The starting design was a 126-residue nanobody against lysyl-tRNA synthetase from Photobacterium (possibly a single domain of it). It sat mainly on CDR3, whose Phe101 and Tyr103 paired backbone to backbone with the target's strand at Tyr53. On either side, nanobody Arg100 and Asp107 formed salt bridges with the target's Asp30 and Lys7.

Target: MKLSQLKHWLKSSEGQIPKCVLTSYAGQSDYLMEIEYKHQLAPLKNEQDEMLYFQSIEQVKSLLRPLGITSVVLRIIDPYDEFSPDGQLSTCREDMIISL

Starting nanobody: QVQLVESGGGPVEAGGSLRLSCAASGRINDNYGLAWFRQAPGKEREFLSVLSLSSGSTSIADSVKGRFTMSRDPAKITVYLQMNGLKPEDTAVYYCAAARFYYDGGDSDTLRVFDWGQGTQVTVSS

All structures and binding outcomes here were computed, not measured. Numbering is sequential along each chain, rather than by an antibody scheme.

## Mutant 1: p.Ser59Glu

Ser59 in CDR2 only grazed the target's Gln48. With p.Ser59Glu, predicted affinity stayed about level with the starting design. The glutamate packed against Gln48 but lay near the target's Glu50, so repulsion may have cancelled the gain.

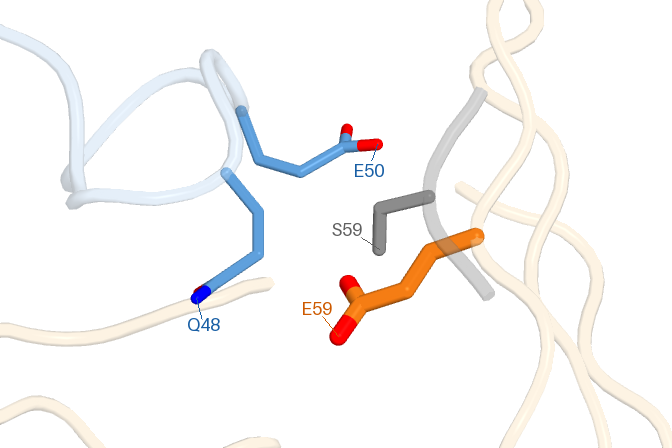
The p.Ser59Glu site near target Gln48 and Glu50, with the old side chain gray, the new one orange and target residues blue. Each close-up shows one of several predicted models, with close polar atoms joined by dashes; the text goes by what most predictions agree on, which may be fewer bonds.

## Mutant 2: p.Ser52Ile, p.Tyr103Trp

Ser52 in CDR2 brushed the target's Glu50, while Tyr103 lay against its Leu3, Leu52, Phe54, Gln59 and Leu63. These mutations weakened the predicted interaction. Ile52 made little contact, Trp103 lost Leu3, and the nanobody shifted. The larger ring may have fitted this mostly hydrophobic patch poorly, though either mutation could be responsible.

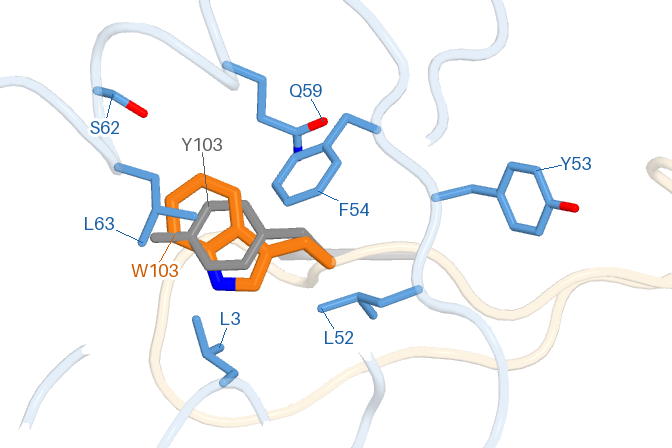
p.Tyr103Trp among target Leu3, Leu52, Phe54, Gln59 and Leu63.

## Mutant 3: p.Asp109Leu

Asp109 in CDR3 hydrogen-bonded to the target's Asn46 and touched its Leu52. The mutant was predicted to bind far less strongly than the running best. No reliable binding arrangement emerged. Leucine cannot make that side-chain hydrogen bond, which may have anchored the loop.

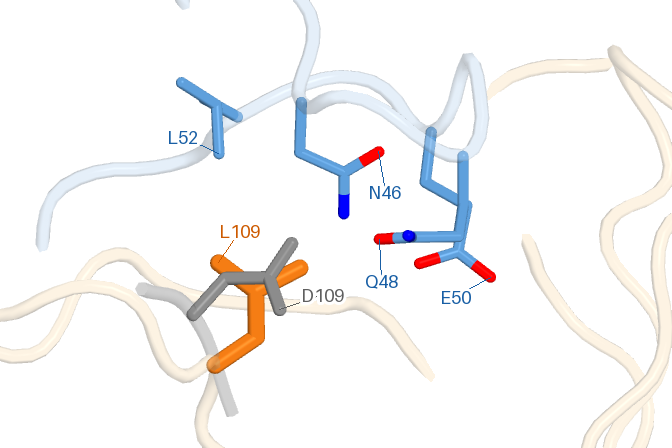
p.Asp109Leu beside target Asn46 and Leu52.

## Mutant 4: p.Asn29Ser, p.Arg100Lys

Asn29 in CDR1 had no stable contact, while Arg100 paired with the target's Asp30 and rested on its Tyr53. Predicted affinity rose, and this became the running best. Lys100 kept both contacts, Ser29 grazed the target's Gln28, and nanobody Ser59 now packed against target Glu50. These small differences did not show which mutation helped.

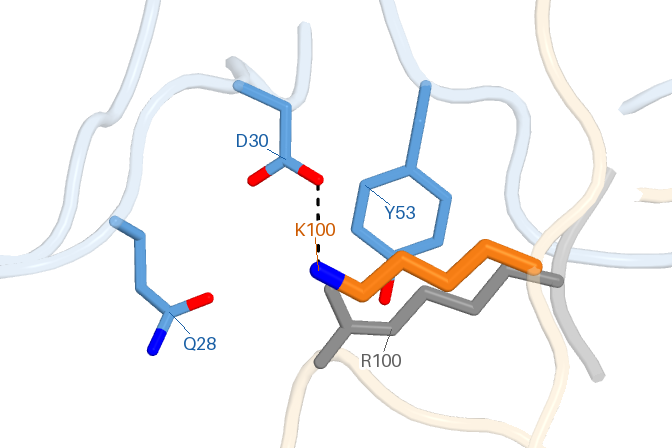
p.Arg100Lys with target Gln28, Asp30 and Tyr53.

## Mutant 5: p.Tyr102Arg, p.Asp107Glu

Tyr102 in CDR3 hydrogen-bonded to the target's Asp30 and covered its Tyr53, Phe54 and Gln55. Asp107 paired with the target's Lys7. Together, the mutations greatly weakened the modelled interaction. The complex could not be placed with confidence, so neither the lost ring nor the longer acid could be singled out.

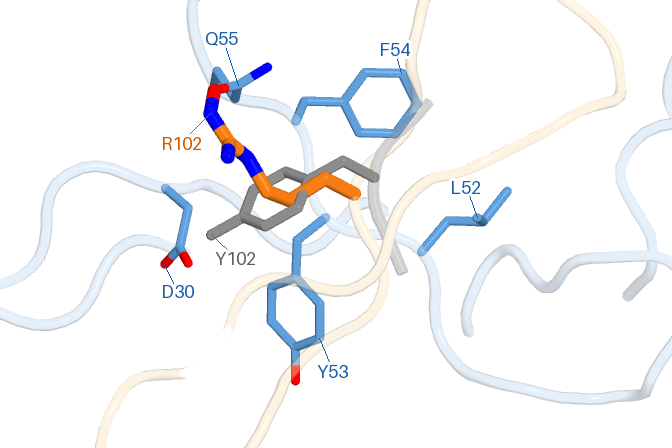
p.Tyr102Arg near target Asp30, Tyr53, Phe54 and Gln55.

## Mutant 6: p.Phe101Arg

Phe101 laid its ring against the target's Glu50. The mutant was predicted to bind more strongly and became the running best. Arg101 kept the backbone pairing with target Tyr53 and formed a salt bridge with Glu50, while nanobody Ser57 gained a hydrogen bond to the backbone of target Asp49. A positive charge probably suited this acidic loop better than a neutral ring.

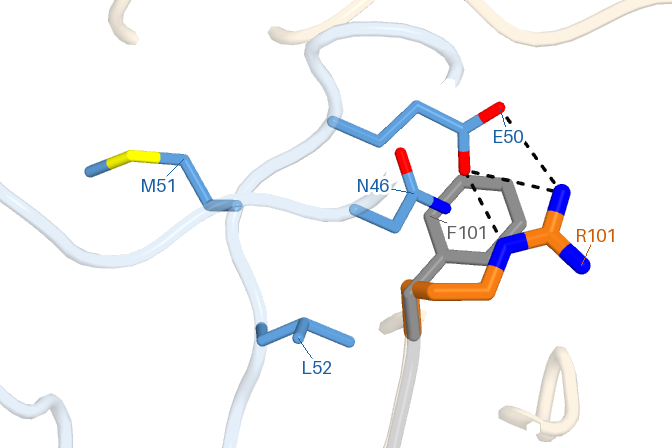
p.Phe101Arg beside target Glu50, Met51 and Leu52.

## Mutant 7: p.Asp107Asn, p.Ser108Gln

Asp107 formed a salt bridge with the target's Lys7, and its neighbour Ser108 had no lasting contact. Predicted affinity stayed about level, so neither mutation was kept. Asn107 hydrogen-bonded to Lys7 and Gln108 remained unengaged, suggesting that a neutral acceptor could stand in for the acid.

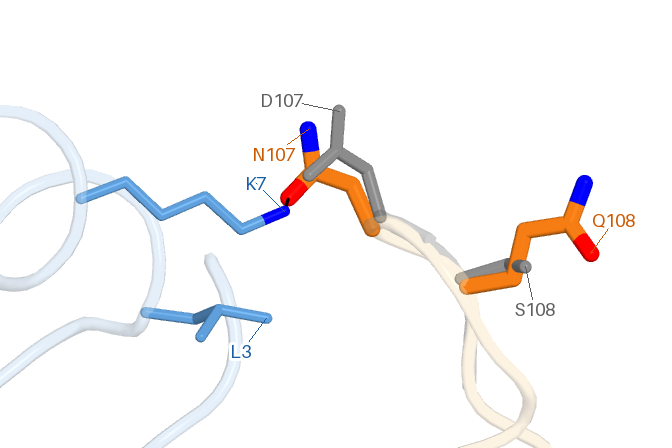
p.Asp107Asn and p.Ser108Gln with target Leu3 and Lys7.

## Mutant 8: p.Arg27Gly, p.Tyr102Gln

Arg27 in CDR1 lightly touched the target's Tyr80, while Tyr102 spanned its Asp30 and Tyr53 to Gln55. The pair weakened the predicted interaction. Gly27 made no stable contact, Gln102 held only Gln55, and nanobody Val50 and Ser59 lost target Glu50. Reduced coverage may have mattered, as may glycine's flexibility.

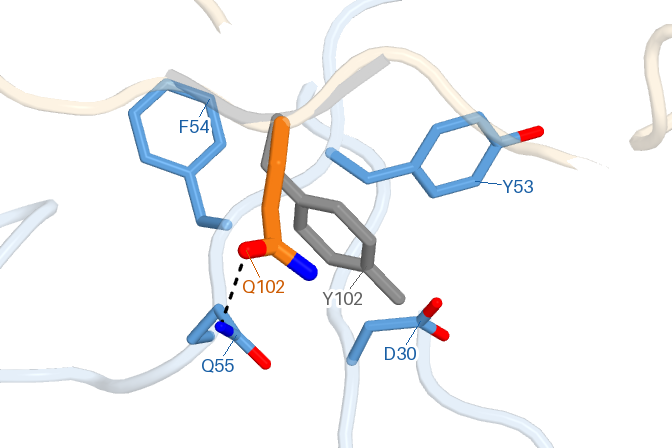
p.Tyr102Gln with target Asp30, Tyr53, Phe54 and Gln55.

## Mutant 9: p.Asn31Ile, p.Tyr103Val

Asn31 in CDR1 packed and hydrogen-bonded against the target's Tyr53, and Tyr103 reached its helix residues Leu3, Gln59 and Leu63. Modelled binding was weaker than for the running best. Ile31 lost contact and the nanobody moved. Val103 kept its backbone bonds but packed only against target Leu52 and Phe54. Valine was probably too short, although the loss at 31 may have contributed.

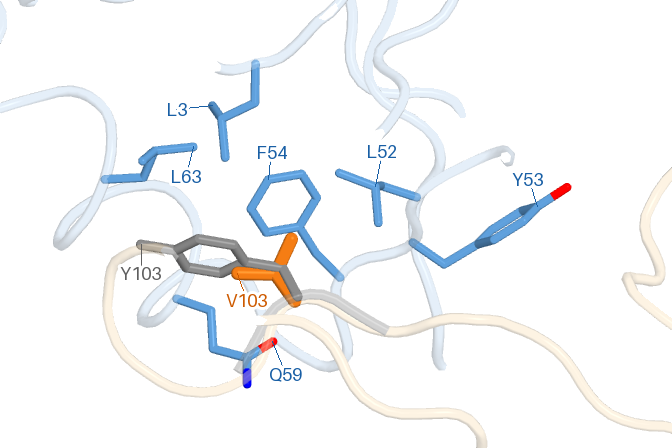
p.Tyr103Val among target Leu3, Leu52, Phe54 and Leu63.

## Mutant 10: p.Lys100Arg, p.Arg101Phe

Lys100 and Arg101 paired with the target's Asp30 and Glu50, respectively. With both starting residues restored, predicted affinity fell sharply. Arg100 still bridged to Asp30, but Phe101 could only pack against Glu50, which also lost its hydrogen bond from nanobody Ser59. The missing charge at 101 was the likelier cause, given mutant 6.

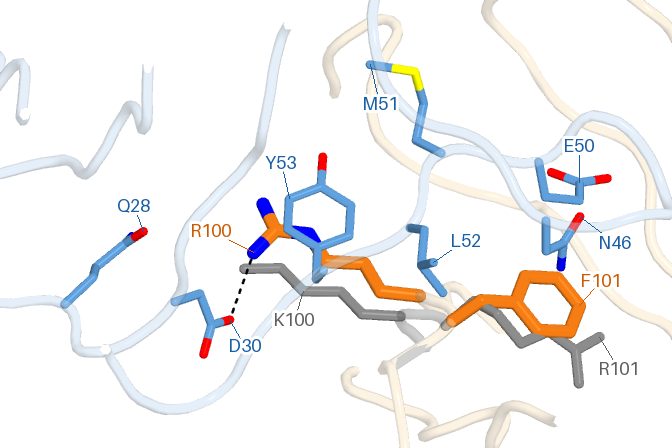
p.Lys100Arg and p.Arg101Phe with target Asp30, Glu50 and Tyr53.

## Mutant 11: p.Ser59Asn, p.Tyr102Lys

Ser59 now hydrogen-bonded to the target's Glu50, and Tyr102 still covered its Asp30 and Tyr53 to Gln55. These mutations left the predicted interaction about the same and were not kept. Asn59 packed against target Gln48, and Lys102 against Gln55 alone. The contacts did not explain this tolerance, but the ring at 102 was apparently not indispensable.

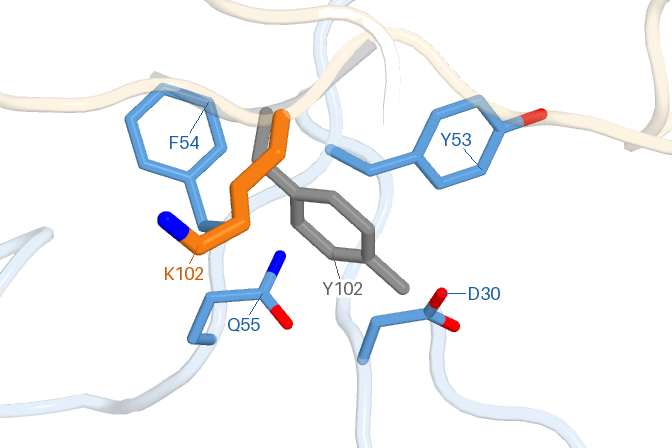
p.Tyr102Lys near target Asp30, Tyr53 and Gln55.

## Mutant 12: p.Tyr32Ser, p.Ser59Ile

Tyr32 in CDR1 had no persistent contact, and Ser59 was bonded to the target's Glu50. The mutant was predicted to bind far more strongly and became the running best.

Ile59 packed against target Gln48, and Ser32 grazed Tyr53. Nanobody Asn31 traded its hydrogen bond to Tyr53 for packing against target Leu32 and Met51, while Ser55 replaced Ser57 in bonding to the backbone of target Asp49. Glutamate and asparagine at 59 had also reached Gln48 without a gain, so that contact alone seemed insufficient. Isoleucine's hydrophobicity, room freed at 32, or both may have improved the fit.

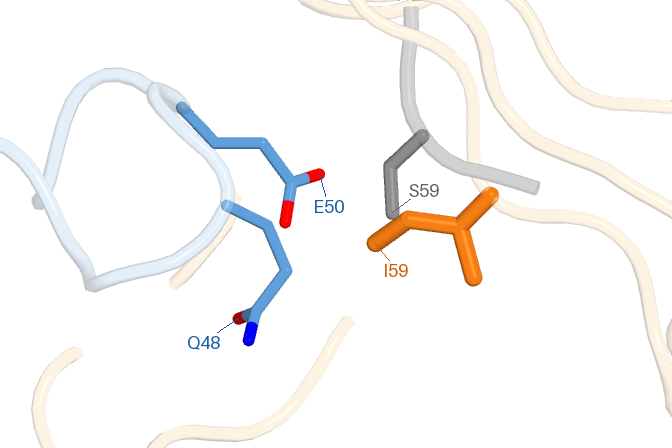
p.Ser59Ile beside target Gln48 and Glu50.

## Mutant 13: p.Lys100Arg, p.Arg101Leu

Lys100 now bonded to the target's Gln28 as well as Asp30, and Arg101 paired with its Glu50. Predicted affinity dropped steeply. No dependable complex was modelled. Leucine's inability to pair with Glu50 was a plausible cause, though the change at 100 was not tested separately.

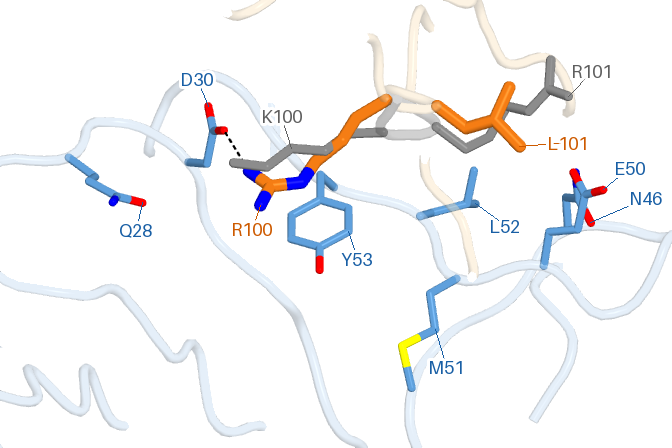
p.Lys100Arg and p.Arg101Leu near target Gln28, Asp30 and Glu50.

## Mutant 14: p.Arg101Phe, p.Arg112Lys

Arg101 bridged to the target's Glu50, and Arg112 in CDR3 hydrogen-bonded to its Gln55. These mutations greatly weakened the computed interaction. Phe101 lost the salt bridge, the shorter Lys112 scarcely reached Gln55, and nanobody Ser55 lost its bond to target Asp49. Both mutations may have contributed.

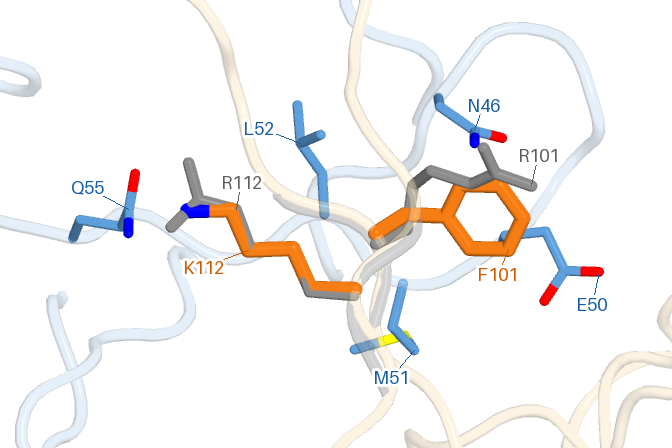
p.Arg101Phe and p.Arg112Lys with target Glu50 and Gln55.

## Mutant 15: p.Ser29Ile, p.Lys100Ser

Ser29 brushed the target's Tyr53, while Lys100 engaged its Gln28, Asp30 and Tyr53. The mutant was expected to bind far less strongly than the running best. Ile29 had no stable contact, Ser100 kept only Tyr53, and CDR2 lost hydrogen bonds to the backbone of target Gln48 and Asp49. Losing the Asp30 salt bridge probably mattered, though Ile29 could not be ruled out.

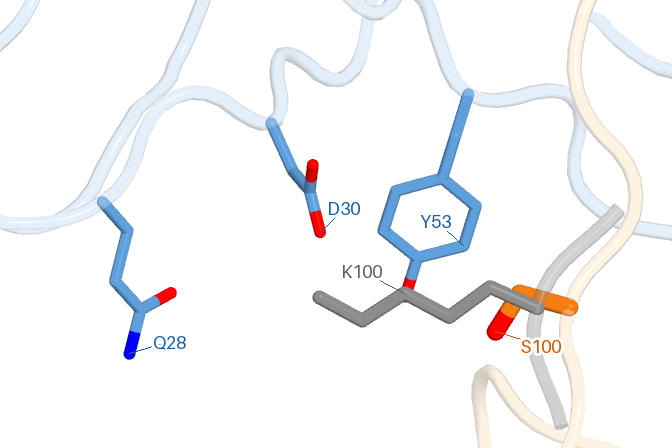
p.Lys100Ser with target Gln28, Asp30 and Tyr53.

## Mutant 16: p.Arg101Tyr

Arg101 both packed against the target's Glu50 and paired with its charge. With tyrosine there, predicted affinity fell a long way. Tyr101 kept the packing and backbone pairing but not the salt bridge. Nanobody Ser52 gained a hydrogen bond to Glu50, while Ser55, Ser57 and Lys100 each lost one to the target. This single mutation supported the inference that charge mattered at 101.

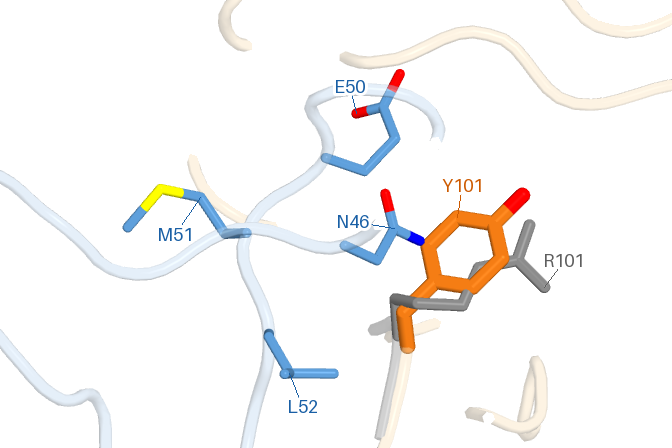
p.Arg101Tyr beside target Glu50, Met51 and Leu52.

## Mutant 17: p.Asp107Arg

Asp107 still paired with the target's Lys7. Reversing its charge weakened the predicted interaction. Arg107 found no stable partner, nanobody Gly106 lost its backbone bond to Lys7, and Lys100 lost target Gln28. Since neutral asparagine had been tolerated, repulsion from Lys7 was the likely problem.

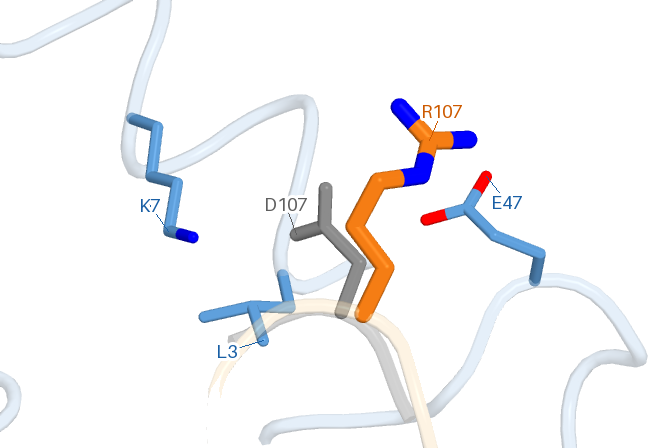
p.Asp107Arg near target Leu3, Lys7 and Glu47.

## What the predictions favor

The best design overall was mutant 12, carrying p.Asn29Ser, p.Tyr32Ser, p.Ser59Ile, p.Arg100Lys and p.Phe101Arg. Its interface was modelled confidently, and it was predicted to bind far more strongly than the starting design.

Final nanobody: QVQLVESGGGPVEAGGSLRLSCAASGRISDNSGLAWFRQAPGKEREFLSVLSLSSGSTIIADSVKGRFTMSRDPAKITVYLQMNGLKPEDTAVYYCAAAKRYYDGGDSDTLRVFDWGQGTQVTVSS

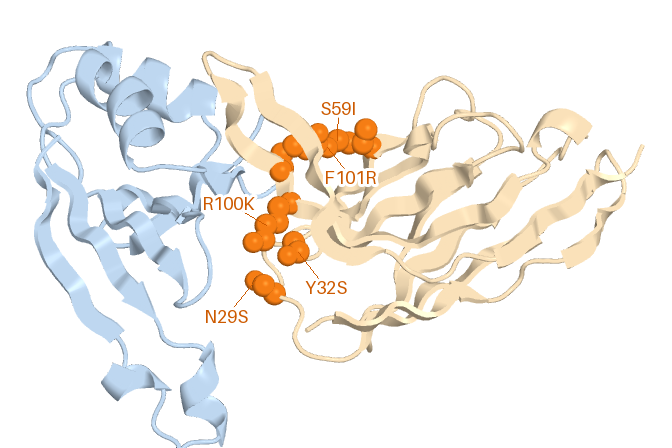
The final complex, with the target pale blue, the nanobody pale orange and side chains that differ from the start as orange spheres.

The predictions favored a CDR3 paired backbone to backbone with the target's Tyr53, with Arg101 facing target Glu50 and a basic residue at 100, lysine in the best design, facing target Asp30. Tyr103 suited the patch around target Leu3, Phe54 and Leu63. Asp109 was favored beside target Asn46, and an acid or neutral amide at 107 beside target Lys7. Nanobody Ser32 and Ile59 helped as a pair, while evidence for keeping Tyr102 was mixed.

The clearest things to avoid were an uncharged residue at 101, leucine at 109 and a positive charge at 107. Larger or smaller side chains at 103 and serine at 100 also looked unfavorable, though they were tested only alongside other mutations.